Minibinder design against a Nocardia heme-binding protein

Target, a heme-binding protein from Nocardia: MVLTLDEAHAISARIRSRAAKLGARVTVAVVDEGGHVRVLDRMDGAPPLSARIAPAKAAGVALFHRDGGELQQLQKAWPALFDRIDRLSPAPIVVGAGSRLIRRDGVVLGAVAVSGGRPEQDDECAEFGLATSRSTPDAA

Starting design, an 82-residue minibinder: SKTVEEKIKEEEEKQKKIFDKKGQKLIEEYKKLQKEHADDSEEKKEELLKQFLRNIMEPFDEAKEKIKKVKEKVEKEEKEKQ

Predicted complex (target, then binder):
């Protein structure tokens, strides 16, 4: 089971739609289970560095099999050990809100990350992009 | 007494040391595997990295669970005094 390019595009489109609604300009990165980029979309007006940060956040999530919030907990709680782990990685591990695993039927297919908004906006956008879209998200 | 907060901090420091020791062992095992597989394909090297990063999360989860159990115990004891 693999993440298709069409699925990655659909996730990105939902995220960018939610970001526009929030008035945020973001970059969306969707990566496969190995952390390799499938989609990288920078909205007009998104900070240029967000195009580097989003794929790095998604890759970290995919490699660890943990959402960005859990990786932030690891980094905050044990910074010295996290630094040692980071230095062993071939690329810097970036942690932050707005990065989440993509799952189907309990199987991890990859990850998505959002960068460029406030942390809570990036996370809301990521969550919305991953929502099952057979209808509106469960009634609020 | 500030024993609730001190008890939680003591368990956090204890679990930090245990996690550091387990993490250090996993790091040394990974370094050994890197050296052993230095001439292997990039695909194999990526698999070793993924396995290492995922293995680190197990002792991290264990540390969190033990801190949570101590916190619940200390908070229960505090409620019983009230």
């Amino acid at each position: 089971m693999v993440l298709t390019l069409d699925e990655a595009h659909a996730i990105s489109a939902r995220i960018r739609s939610r970001a526009a609604k929030l008035g945020a300009r973001v970059t969306v990165a969707v990566v496969d289970e190995g952390g390799h980029v499938r989609v990288l979309d920078r909205m007009d007006g998104a900070p240029p560095l967000s195009a580097r940060i989003a794929p790095a956040k998604a890759a970290g999530v995919a490699l660890f099999h943990r959402d960005g919030g859990e990786l932030q907990q690891l980094q905050k709680a044990w910074p010295a050990l996290f630094d040692r782990i980071d230095r062993l990685s071939p690329a810097p591990i970036v942690v932050g809100a707005g990065s989440r695993l993509i799952r189907r039927d309990g199987v991890v297919l990859g990850a998505v990350a959002v960068s460029g908004g406030r942390p809570e906006q990036d996370d809301e956008c990521a969550e919305f992009g991953l929502a099952t879209s057979r209808s509106t998200p469960d009634a609020a | 007494s500030k024993t609730v907060e001190e008890k939680i901090k003591e368990e956090e420091e204890k679990q930090k040391k245990i996690f550091d020791k387990k993490g250090q062992k996993l790091i040394e095992e990974y370094k050994k595997l890197q050296k052993e597989h230095a001439d292997d394909s990039e695909e194999k090297k990526e698999e070793l990295l993924k396995q290492f990063l995922r293995n680190i999360m197990e002792p991290f989860d264990e540390a969190k669970e033990k801190i949570k159990k101590v916190k619940e115990k200390v908070e229960k004891e505090e409620k019983e005094k009230q």

The site is a largely hydrophobic surface formed by target L63, F64, L74, W78, L81, I85 and L88, bordered by the charged residues E33, R66, E70 and R84. Two binder helices cover it. Helix 1 runs past target W78 and L88, presenting K16, F19, I27, Y30 and K31. Helix 2 supplies the nonpolar F52, L53, I56, M57 and F60, along with salt bridges from K50 and R54 to target E33 and from D61 to target R66.

However plausible they look, the structures and binding effects described here are computed, not measured. Each candidate is compared with the parent sequence, the best design up to that point.

Candidate 1. F60Y leaves predicted binding essentially unchanged. On helix 2, binder F60 rests against target Q73, L74 and W78. Tyrosine keeps the last two, and binder K64 loses its hydrogen bond to target Q73. New contacts elsewhere, including a hydrogen bond from binder Q24 to target R84, may offset these losses. The edit is not kept.

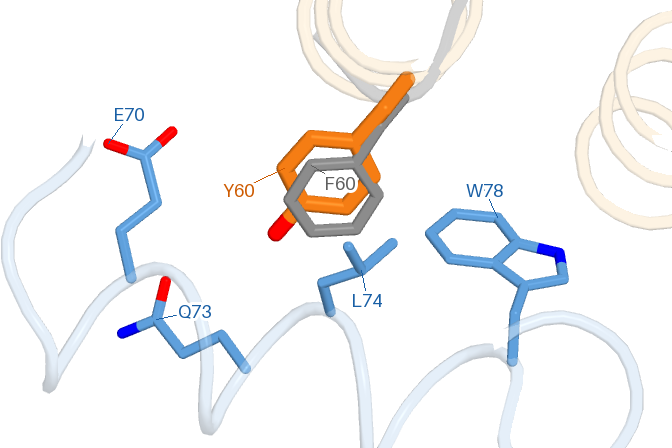
F60Y beside target E70, Q73, L74 and W78, with the old side chain in gray, the new one in orange and target residues in blue. Here and below, any dashes link polar atoms that lie close in one sampled model; the discussion ignores those that don't recur across predictions.

Candidate 2. With F60W, predicted affinity is about the same. Tryptophan retains target Q73 and L74, exchanges W78 for A77 and forms a hydrogen bond to E70. Other contacts come and go along both helices. The position seems to accommodate a larger aromatic ring without profiting from it, and F60 stays.

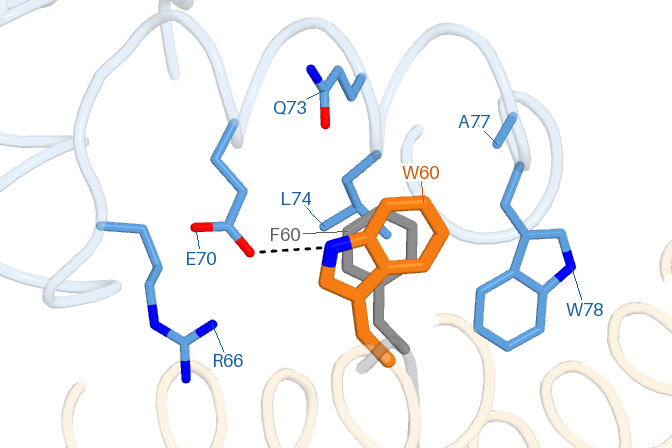
F60W among target R66, E70, Q73, L74, A77 and W78.

Candidate 3. D20Q is favored by the calculation. The aspartate on helix 1 only grazes target W78 and L81, whereas glutamine lies against W78 and hydrogen-bonds to the backbone of A77. A longer, neutral side chain that can donate a hydrogen bond probably suits this nonpolar patch better than a carboxylate. Binder Q24 also gains a hydrogen bond to target R84, and the packing rearranges, with target W78 meeting binder I27 in place of K16. This candidate becomes the parent sequence.

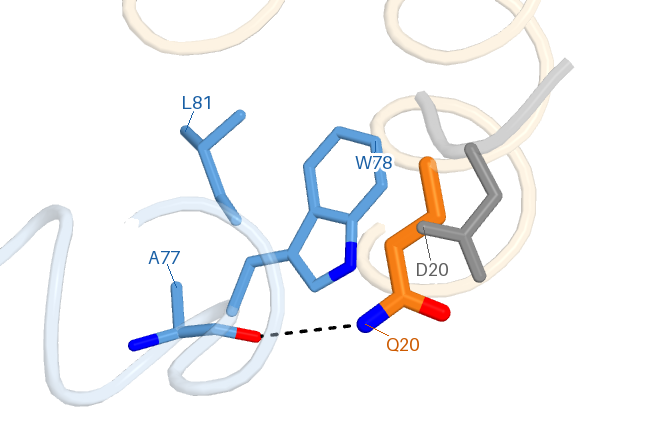
D20Q with target A77, W78 and L81.

Candidate 4. K31M makes no appreciable difference to predicted binding. In this comparison the helix 1 lysine just brushes target L88, and methionine makes similarly faint contact with target R84 and L88. The more hydrophobic side chain apparently finds little surface to bury, and K31 is retained.

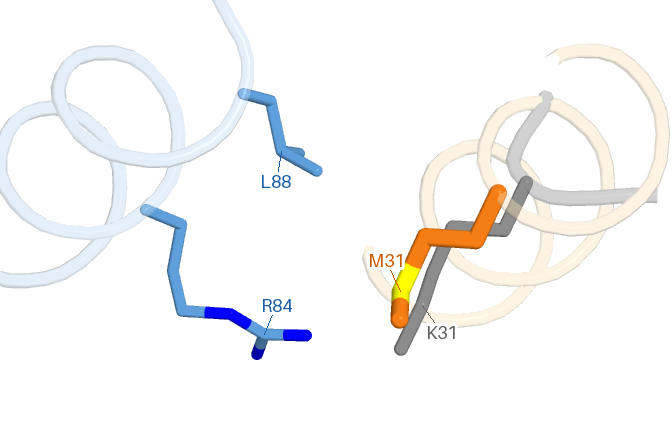
K31M near target R84 and L88.

Candidate 5. Predicted affinity is lower with K50N. The helix 2 lysine forms a salt bridge with target E33 and lies along target L63. Asparagine, shorter and uncharged, gives up the bridge and hardly reaches L63. Binder R54 also loses its bridge to E33 and its hydrogen bonds to the target backbone at A62 and L63, which suggests that the two basic residues work as a network. K50 stays.

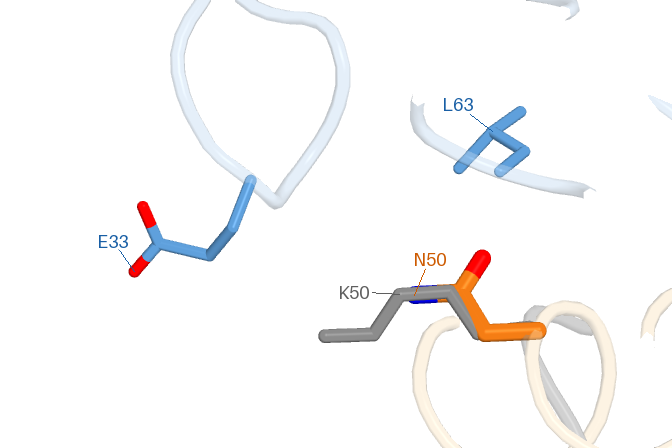
K50N next to target E33 and L63.

Candidate 6. R54Y is disfavored by the calculation. From helix 2, the arginine pairs with target E33, hydrogen-bonds to H65 and to the backbone of A62 and L63, and sits against F64 and H65. Tyrosine keeps only the packing with H65, and the bridge from binder K50 to target E33 disappears too. A phenol ring presumably cannot replace a charged group with several hydrogen-bond donors. The edit is dropped.

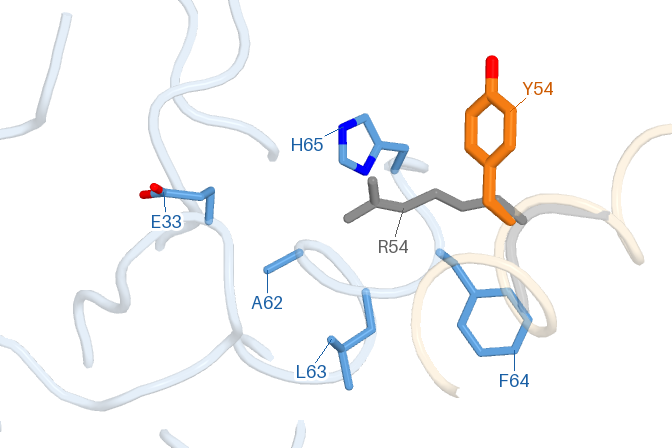
R54Y with target E33, A62, L63, F64 and H65.

Candidate 7. The calculation is indifferent to K16M. On helix 1, methionine turns the lysine's glancing contact with target A77 into closer packing, but nothing else changes. That gain alone appears too small to matter, and the parent sequence stands.

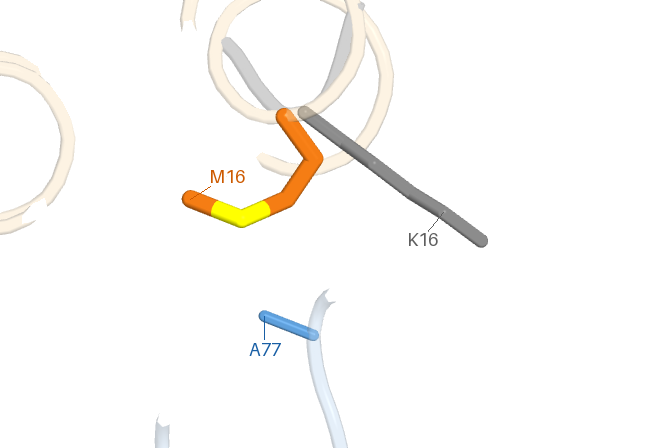
K16M beside target A77.

Candidate 8. F60S sharply reduces predicted binding. In the parent sequence, binder F60 covers target Q73, L74 and A77. With serine, the binder cannot be placed reliably on the target, so its new contacts are unknown. The likely cause is the loss of a broad nonpolar surface that a small hydroxyl side chain cannot supply. The edit is discarded.

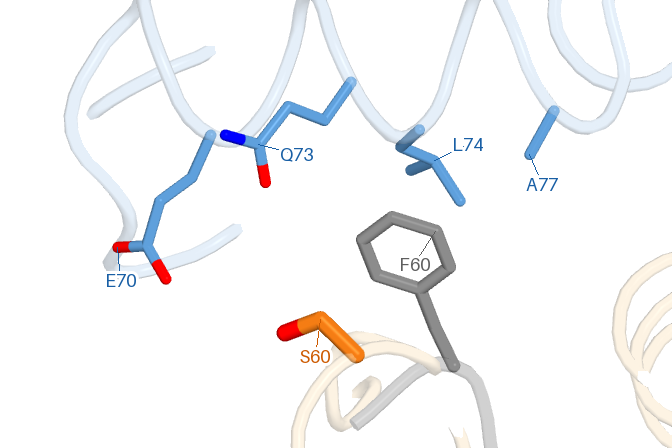
F60S laid onto the earlier design's pose, with target E70, Q73, L74 and A77.

Candidate 9. Predicted binding is about unchanged by Q34N. The helix 1 glutamine makes only marginal contact with target L88 here, and the shorter asparagine has no consistent partner. There seems to be little to lose at this edge of the interface. Q34 remains.

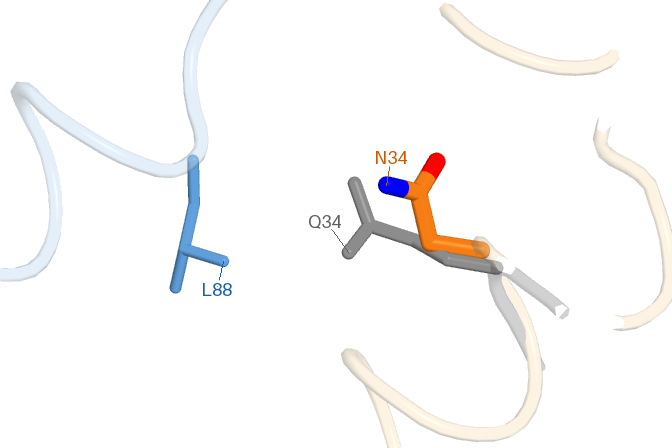
Q34N near target L88.

Candidate 10. K16F gives higher predicted affinity. Phenylalanine settles against target A77, which the lysine scarcely reaches, and neighboring binder F19 picks up A77 as well. Methionine at position 16 also contacts A77 without any benefit, so that contact alone is an unlikely explanation. The broad, rigid ring may cover the patch better or help to position F19. The parent sequence now carries D20Q+K16F.

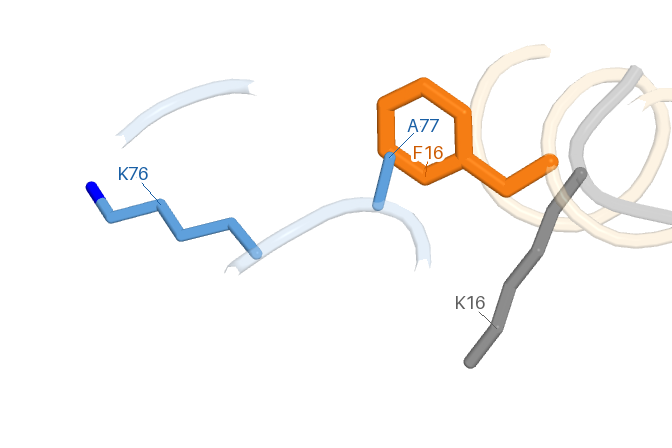
K16F with target K76 and A77.

Candidate 11. With F19Y, predicted binding is reduced. Binder F19, on helix 1, nestles among target L74, A77 and W78. Tyrosine loses A77, and farther away binder R54 loses its hydrogen bond to the backbone of target A62. The added hydroxyl may be awkward to fit into these nonpolar surroundings and so shift the binder. F19 is kept.

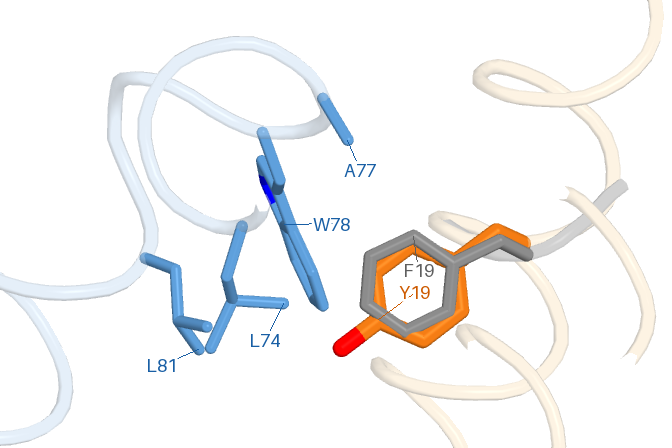
F19Y among target L74, A77, W78 and L81.

Candidate 12. I56W is strongly disfavored by the calculation. The helix 2 isoleucine contacts target L81. Tryptophan reaches both L81 and W78, while binder M57 comes away from target L74. These modest changes do not explain so large a drop, although crowding by the bulky indole is one possibility. The edit is not carried forward.

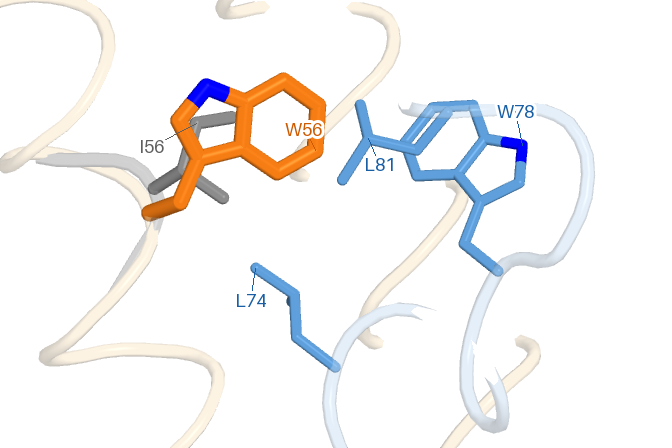
I56W beside target L74, W78 and L81.

Candidate 13. Y30W lowers predicted affinity. Either ring at this helix 1 position leans on target L88, and the only contact lost is a distant one, between binder R54 and target F64. The local contacts offer no clear reason for the result. The parent sequence keeps Y30.

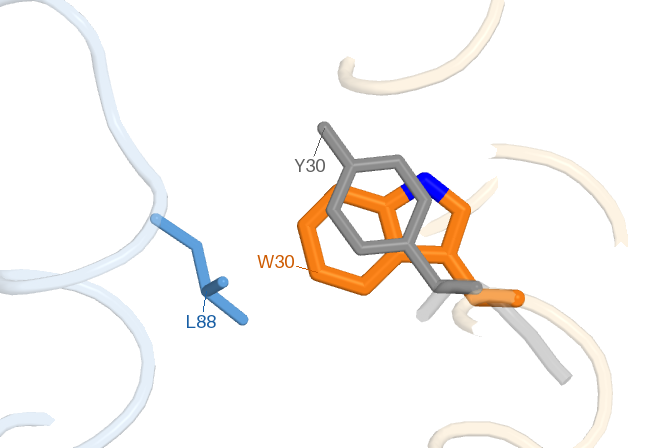
Y30W next to target L88.

Candidate 14. K31Q is neither favored nor disfavored by the calculation. In the current parent sequence the lysine lies against target L88, and glutamine does the same. Together with K31M, this suggests that the positive charge at position 31 contributes little. The edit is not adopted.

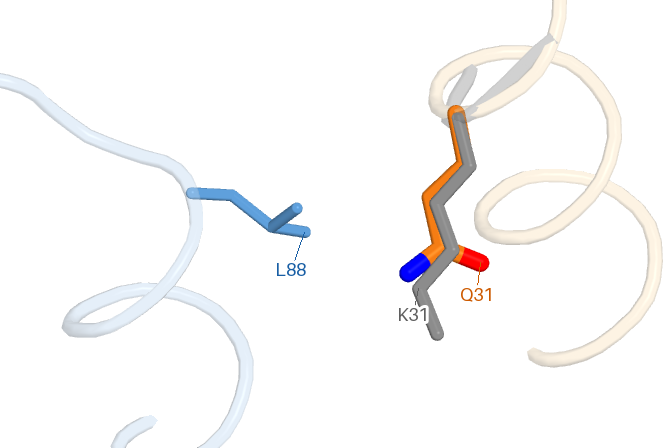
K31Q beside target L88.

Candidate 15. Predicted binding is reduced by R54K. Lysine preserves the charge, yet holds none of the arginine's contacts with target E33, A62, L63, F64 and H65. Charge alone therefore seems insufficient, and the site probably depends on the reach and hydrogen-bonding geometry of the flat guanidinium group. R54 stays.

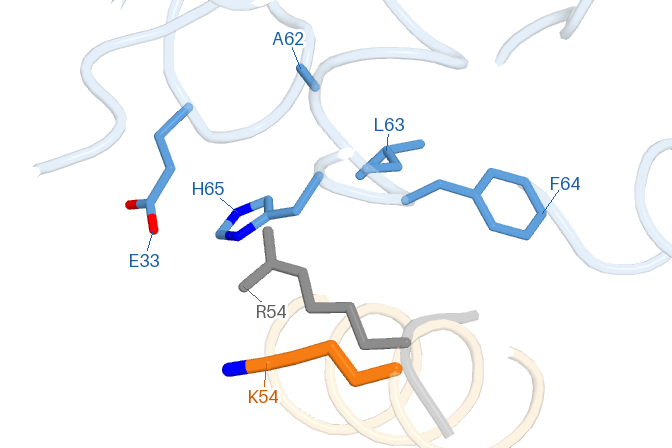
R54K with target E33, A62, L63, F64 and H65.

Candidate 16. For F60L, predicted affinity is far lower. The ring that spans target Q73, L74 and A77 is gone, and no dependable model of the complex emerges. Because leucine and serine both fare badly while tyrosine and tryptophan are tolerated in the starting design, position 60 appears to need a large aromatic face, beyond simple hydrophobicity. F60 is retained.

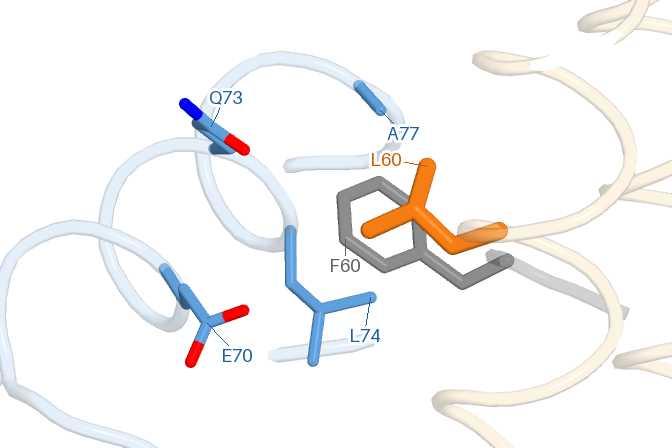
F60L laid onto the earlier design's pose, with target E70, Q73, L74 and A77.

Candidate 17. The calculation disfavors R54E. Glutamate makes no lasting contact with the target, forfeiting the arginine's salt bridge, hydrogen bonds and packing. Repulsion from target E33 may contribute, but the loss of the network is the simpler inference, since neutral and positive replacements are also disfavored. The parent sequence is left as it is.

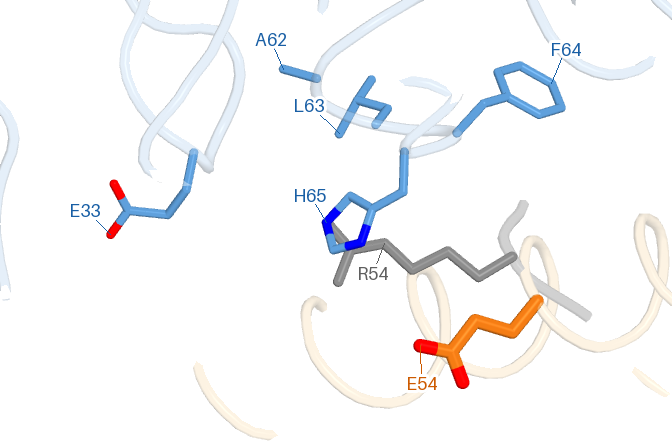
R54E with target E33, A62, L63, F64 and H65.

The best design overall is candidate 10, which carries D20Q+K16F and has much higher predicted affinity than the starting design. Its interface is modelled with confidence.

Final sequence: SKTVEEKIKEEEEKQFKIFQKKGQKLIEEYKKLQKEHADDSEEKKEELLKQFLRNIMEPFDEAKEKIKKVKEKVEKEEKEKQ

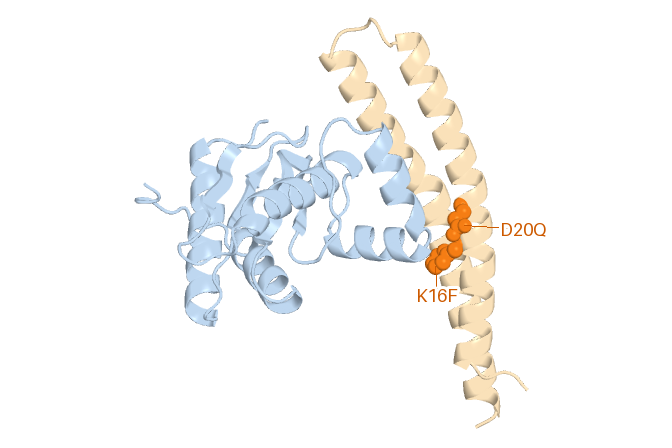
The whole final complex, with the target in pale blue, the binder in pale orange and the edited side chains F16 and Q20 as orange spheres.

The predictions favor a binder that covers the target's L74, A77 and W78 patch with aromatic and neutral side chains. On helix 1, this means phenylalanine at positions 16 and 19, and glutamine at 20 to reach the backbone of target A77. On helix 2, it means an aromatic ring at 60 over target Q73 and L74. Binder L53, I56 and M57 continue the nonpolar face in the model, though of these only I56 is tested.

At the polar end of the site, the predictions favor lysine at binder position 50 and specifically arginine at 54. Both pair with target E33, and the arginine also hydrogen-bonds to the target backbone at A62 and L63. Binder positions 31 and 34 tolerate the edits tried. For predicted affinity, the things to avoid are a smaller, nonaromatic residue at 60, replacement of R54 even by lysine, a short neutral residue at 50, a hydroxyl on the ring at 19, and tryptophan at 30 or especially at 56.